The target is a CheY chemotaxis protein, or CheY-like receiver (REC) domain, from Lishizhenia.

Target sequence: MQLDRNKILLIDDNEITNFCNKDIIGDLNIFNEILAFTSPGETLDYLKSLFENKKDIPAIFIVDVKMPEMDGFELIDEIDELFEEHDFELMPLFFILTTSNHKRDYEQFDKTPQAKEYITKPLSEEKLKEMLSKFSFLD

Starting nanobody, numbered sequentially along the chain: DVQLVESGGGVVQPGGSLRLSCVASGYTVGSNRNGWYRQAPGKEREKVAHIKHSGEPFYADSAKGRFTISRDESKNTVYLQMNSLRPEDTAAYYCRAFVYRFSRAYWGQGTLVTVSS

Predicted starting complex, target first:
């Protein structure tokens, strides 16, 4: 199993935010598939199905912090544990996207070694290009 | 360069104990995932135990109650204490690390454990 560089996954409990971000990402014309989920549970079930069917994992995750069931940091830790359970030897790029600038969230980001970037909303084409270039995704 | 060097393998009688050590270089064990795997002749490699970046340990069913994974950050070393050893524990034992900074797994070269009369 590999990372699929043509797939990006959005996780945000706000459907409108997911819709808007899909449009912004779609305008880049980089990805073949832009997936959006509104809950951590949907996300974990999707990933479990990928392992069961030996499908490649999306290479980029954009994760909102504040969600009803569990926050984005907790979700990233759960995904990491799922990867460990399946002996997956790679890690997608996890980007945190949120409205929060609180000290507590920055401290939690520092304790989340899986997450590569902490970015305030709104997402823009410029912010997204910058992120992708910074991590050598855009050649 | 990330390197993992296992030691502590050997021949032991059933019911005996061994302590495996994995000395790490090129990263710090305390902020990454580390684990132990084994491969018996003719079998696939299997997980024995791992320790999360938080320090929380996890064990395969075959290891629970008999084996203990730990780490010593001052020596940058991961340990596997193996007690009540059985002939089915005979395998090459491999240290594994997932290093978040490099987003990949690394393996040691293995140390052989033989449990026999």

All structures and binding outcomes described here come from computational prediction, and none has been measured.

Trial 1 makes the mutation Y100N in the binder's CDR3, and predicted affinity decreases sharply. In the baseline, which is the starting design, Y100 hydrogen-bonds to the target's D80 and packs against D80, M91, P113 and Q114, while its backbone hydrogen-bonds to the target's K116. With asparagine there, the binder has no reliable placement on the target. Asparagine can form hydrogen bonds, but it probably lacks the reach and broad flat surface needed to span a helix and two loops.

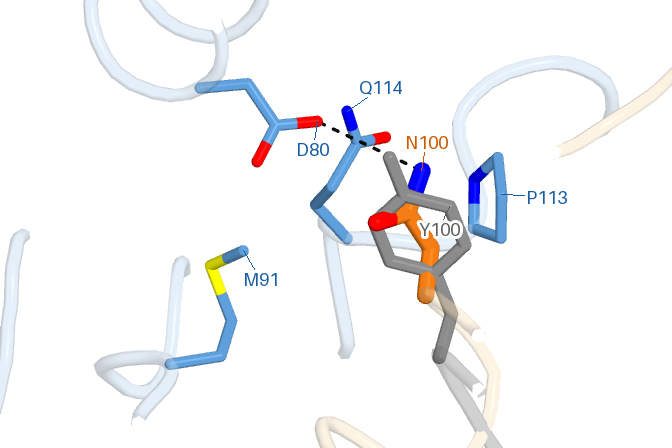
Y100N beside the target's D80, M91, P113 and Q114, with the old side chain in gray, the new one in orange and target residues in blue. Throughout, dashed lines are the polar contacts of just the one model drawn; only those that persist from model to model count as bonds in the text.

Trial 2 tests F98E, also in CDR3. Predicted affinity decreases, and the modelled binding arrangement becomes uncertain. The baseline's F98 lies against the target loop formed by E89, L90 and M91. Glutamate puts a negative charge beside two hydrophobic residues and near the target's acidic E89, so charge repulsion and the cost of shedding its water are both plausible causes.

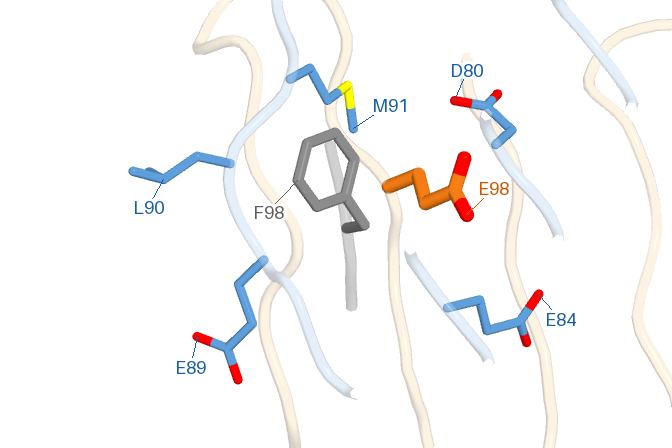
F98E with the target's D80, E84, E89, L90 and M91.

Trial 3 puts F98S at the same position, leaving predicted affinity essentially unchanged. Serine gives up the ring's packing and only grazes the target's M91. Elsewhere, the binder's Y37 and R96 gain packing against the target's E84, and the binder's H53 gains a hydrogen bond to the backbone of the target's K111. In exchange, the binder's R33 stops packing on E84 and Y37 loses its hydrogen bond to the target's D87. The ring thus appears dispensable, which suggests that glutamate's problem is what it introduces. The baseline keeps F98.

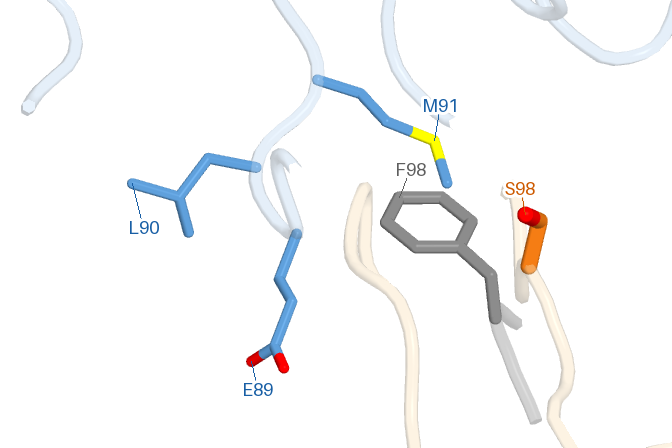
F98S next to the target's E89, L90 and M91.

In trial 4, Y100S brings a large decrease in predicted affinity, with no dependable model of the complex. Serine has a hydroxyl, as tyrosine does, but holds it close to the backbone. It is unlikely to reach the target's D80 from there, and it offers little surface to M91, P113 or Q114.

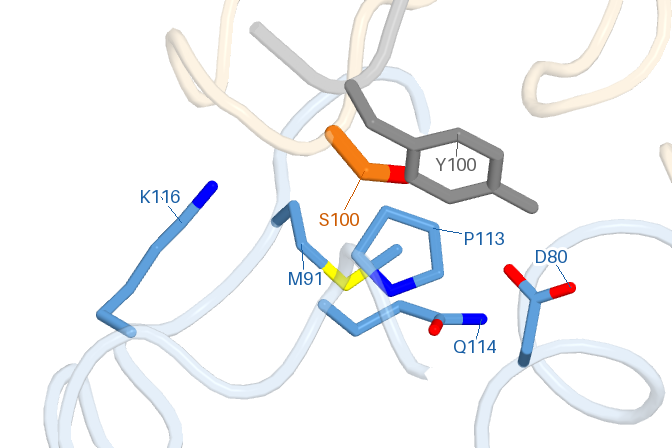
Y100S among the target's D80, M91, P113, Q114 and K116.

Trial 5 combines F98Y and Y100F, and predicted affinity decreases steeply. Both binder positions stay aromatic, yet the binder's placement becomes doubtful. Position 100 loses the hydroxyl that can hydrogen-bond to the target's D80, while position 98 gains one near the target's L90 and M91. Either change could be costly, and this trial cannot separate them.

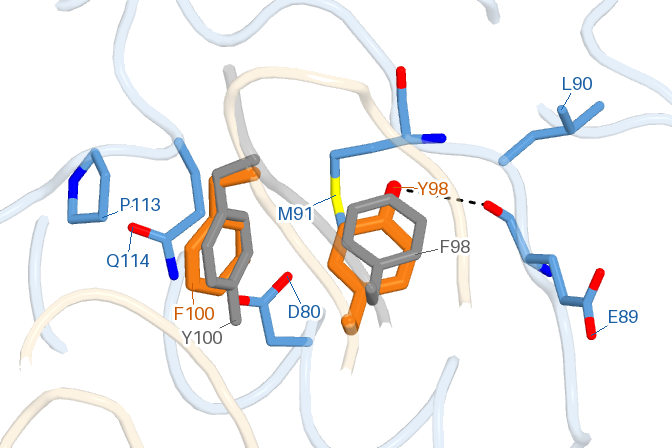
Y100F and F98Y with the target's D80, E89, L90, M91, P113 and Q114.

With Y100H in trial 6, predicted affinity again decreases by a wide margin, and the complex cannot be modelled with confidence. Histidine is aromatic and can donate a hydrogen bond, but its ring is smaller and more polar. It probably cannot reach the target's D80 while also covering M91, P113 and Q114 as tyrosine does.

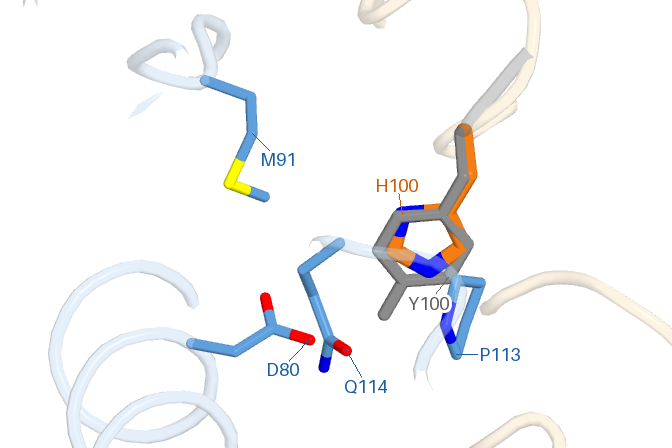
Y100H, laid onto the earlier design's pose, with the target's D80, M91, P113 and Q114.

Trial 7 introduces S103D in CDR3, and predicted affinity stays about level. The baseline's serine only brushes the target's E89, L90, M91 and K116. Aspartate packs against M91 and forms a salt bridge with K116. That ion pair may only repay the cost of partly burying a charge near an otherwise acidic surface. The mutation is not carried forward.

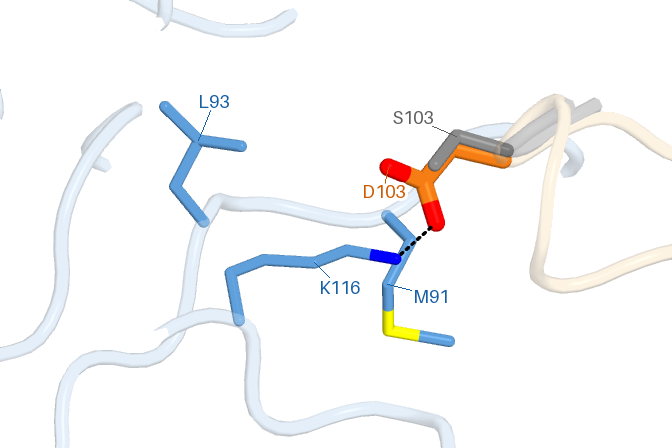
S103D near the target's M91, L93 and K116.

Trial 8 pairs R33L in CDR1 with A105L in CDR3. The result is a large decrease in predicted affinity, with no trustworthy pose. In the baseline, R33 forms salt bridges with the target's helical D80 and E84 and packs on E84, while the binder's A105 rests against the target's E89. Leucine cannot supply arginine's positive charge, and at position 105 it may be too bulky. The share of the loss due to each mutation is unknown.

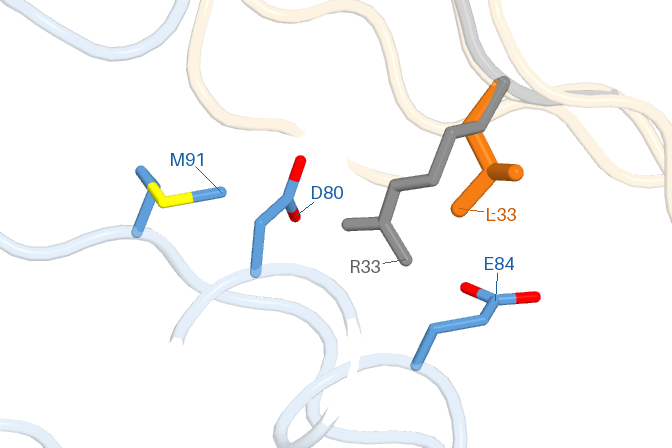
R33L, laid onto the earlier design's pose, with the target's D80, E84 and M91.

Trial 9 makes F98Y and Y100H together, and predicted affinity decreases sharply. The binder has no settled position, so the baseline's contacts from F98 to the target's E89–M91 loop and from Y100 to D80 and its neighbours cannot be confirmed. Y100H alone already causes a large loss. F98Y does not rescue it, and its own effect cannot be read here.

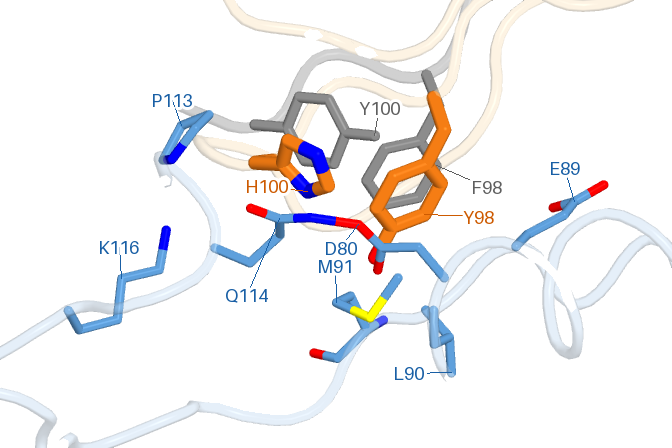
Y100H and F98Y with the target's D80, E89, L90, M91, P113, Q114 and K116.

Y100L, in trial 10, produces a steep decrease in predicted affinity and leaves the binding mode unresolved. Leucine could in principle suit the target's M91 and P113, but it is shorter than tyrosine, is not flat and has no polar group for D80. Hydrophobicity alone does not seem to satisfy this site.

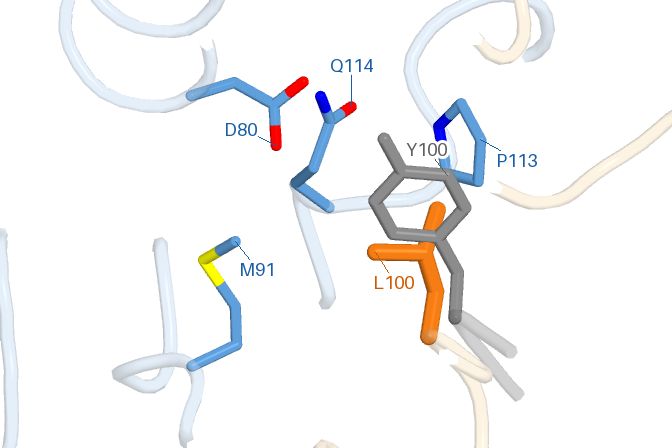
Y100L beside the target's D80, M91, P113 and Q114.

Trial 11 tests A105F, and predicted affinity decreases heavily. The baseline's alanine packs against the target's E89, whereas the phenylalanine variant has no convincing fit to the target. A likely reading is that CDR3 passes too close to the target loop to accommodate a large side chain. That would also fit the leucine in trial 8, although R33L accompanies it there.

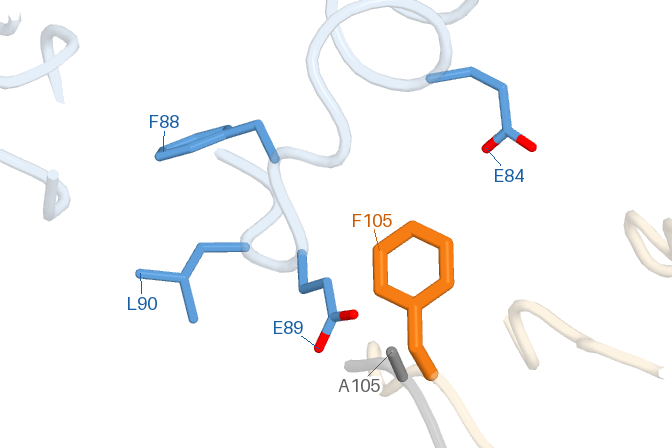
A105F with the target's E84, F88, E89 and L90.

Trial 12 makes S103Q, and predicted affinity increases substantially. Where serine makes only glancing contact, glutamine hydrogen-bonds to the backbone of the target's M91 and P92, packs on M91 and hydrogen-bonds to K116. The binder's R96 also gains a hydrogen bond to the backbone of the target's F88, and its framework W107 gains one to the target's E89. Some packing is lost, between the binder's F98 and E89 and between its Y100 and M91.

The comparison with S103D suggests why glutamine suits this spot. It is longer than aspartate, and its neutral amide both donates and accepts hydrogen bonds, so it can engage backbone carbonyls as well as the lysine. The S103Q design becomes the baseline.

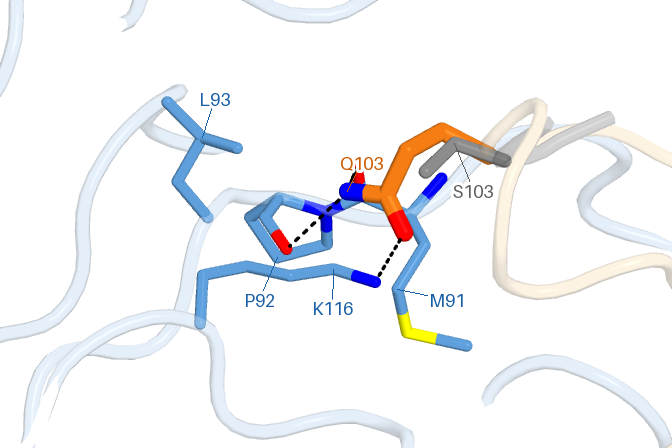
S103Q near the target's M91, P92, L93 and K116.

Trial 13 adds V29I in CDR1 and S54N in CDR2, and predicted affinity increases. Neither binder position makes lasting contact with the target before or after, so the contacts do not explain the gain. An effect on the shape of the binder's loops is possible, but neither mutation can be credited individually. Both join the baseline.

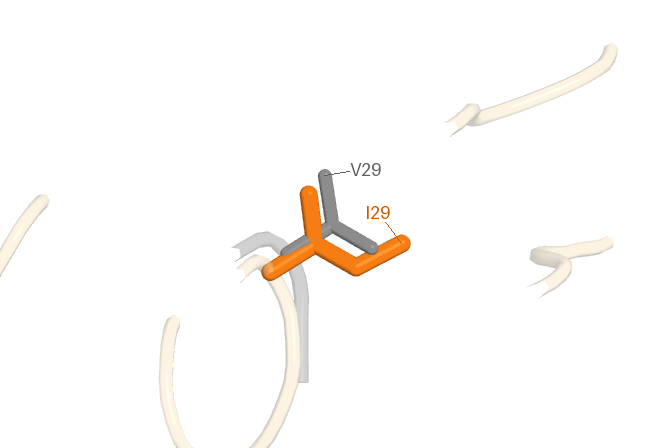
V29I, with no target residue close enough to be drawn.

In trial 14, Y100E causes a large decrease in predicted affinity, and no reliable pose emerges. The baseline's tyrosine hydrogen-bonds to the target's D80 and packs on D80, P113 and Q114, with its backbone bonded to K116. Glutamate removes the ring and replaces a hydrogen-bond donor with a negative charge that probably repels D80. The gains made elsewhere do not appear to make Y100 expendable.

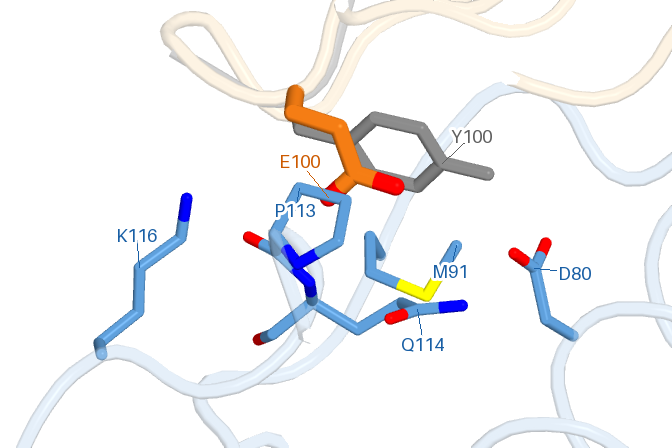
Y100E, laid onto the earlier design's pose, with the target's D80, M91, P113, Q114 and K116.

Trial 15 introduces N34H in CDR1. Predicted affinity increases, although neither asparagine nor histidine holds a steady contact with the target. The neighbouring binder residue R33 gains packing on the target's D80, and the binder's Y37 gains a hydrogen bond and packing with the target's D87. Meanwhile, the binder's R33 and K52 lose salt bridges to the target's E81, and its K47 stops packing on E84. Histidine may act indirectly, by adjusting how nearby side chains meet the target. N34H is carried into the baseline.

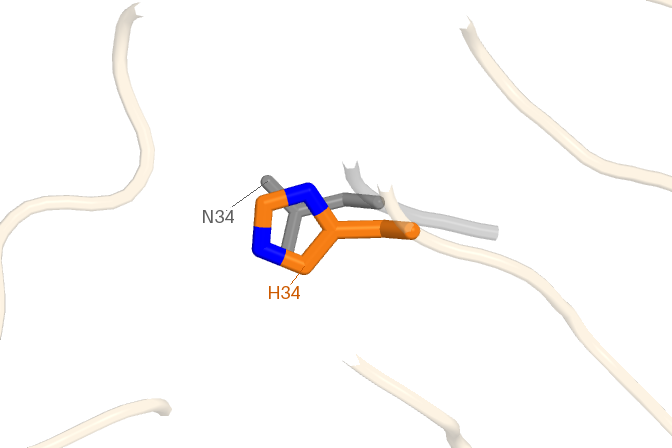
N34H, with no target residue near enough to be shown.

Trial 16 combines F58Y in CDR2 with F98Y in CDR3, and predicted affinity decreases sharply. Binder position 58 only skims the target's E81 with either ring. At position 98, phenylalanine packs on the target's L90 and M91, whereas tyrosine keeps only M91. The binder's R33 gains a salt bridge to the target's E81 but loses the one to E84, along with its packing on D80. The binder's K47 regains packing on E84, and its Y37 stops packing on D87.

The added hydroxyl at position 98 may fit poorly and shift the binder along the target's helix. However, F98Y is never tested alone, and F58Y could also contribute. Neither mutation is kept.

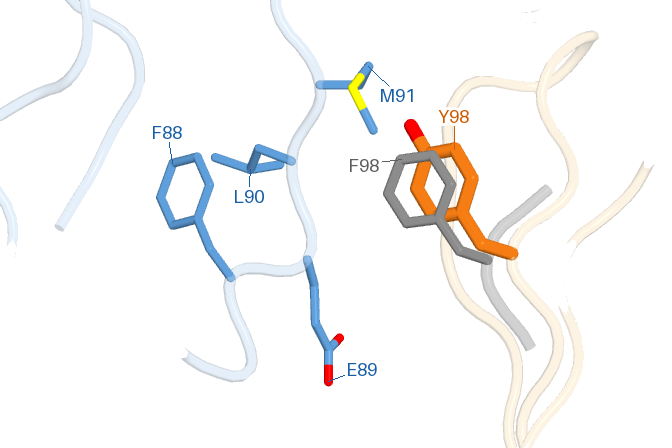
F98Y against the target's F88, E89, L90 and M91.

The best design overall is the one from trial 15, carrying V29I, N34H, S54N and S103Q. Its predicted affinity is far higher than that of the starting design, and its interface is modelled with confidence.

Final sequence: DVQLVESGGGVVQPGGSLRLSCVASGYTIGSNRHGWYRQAPGKEREKVAHIKHNGEPFYADSAKGRFTISRDESKNTVYLQMNSLRPEDTAAYYCRAFVYRFQRAYWGQGTLVTVSS

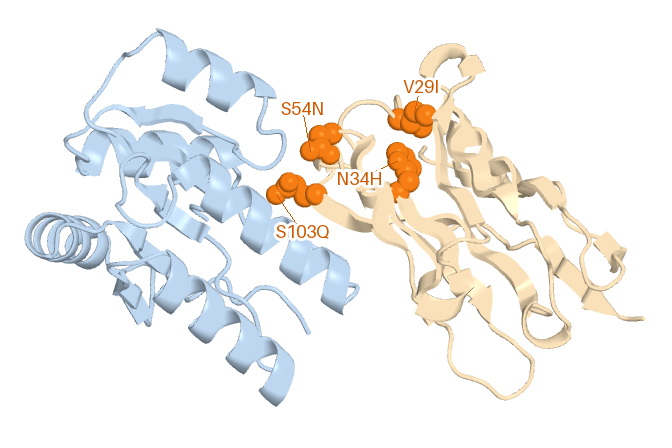
The whole final complex, with the target in pale blue, the binder in pale orange and the side chains that differ from the start as orange spheres.

Against this target, the predictions favor positive charges and hydrogen-bond donors facing the acidic helix and the loop that follows it. In the final model, the binder's R33 pairs with the target's D80 and E84, its K47 with E84 and D87, and its R96 with E84 and E89. The binder's Y37, H50, H53 and W107 add hydrogen bonds along the same acidic face. Of these positions only R33 is mutated, and only alongside another mutation, so the case for them rests mainly on modelled contacts.

The clearest preferences lie in CDR3. Binder position 100 favors tyrosine, with a ring to pack on the target's M91, P113 and Q114 and a hydroxyl for D80. Every replacement tried comes with a large predicted loss, though phenylalanine is tested only with F98Y. Position 103 favors glutamine, whose long, neutral side chain reaches both the target's backbone at M91 and its K116. Position 105 favors staying small, as alanine, against the target's E89. Position 98 accepts phenylalanine or serine beside the target's L90 and M91.

The predictions argue against negative charge at binder positions 98 and 100, against bulk at 105 and, less certainly, against tyrosine at 98 or the loss of arginine at 33. Away from direct contact, they favor keeping the binder's H34, and I29 and N54 as a pair.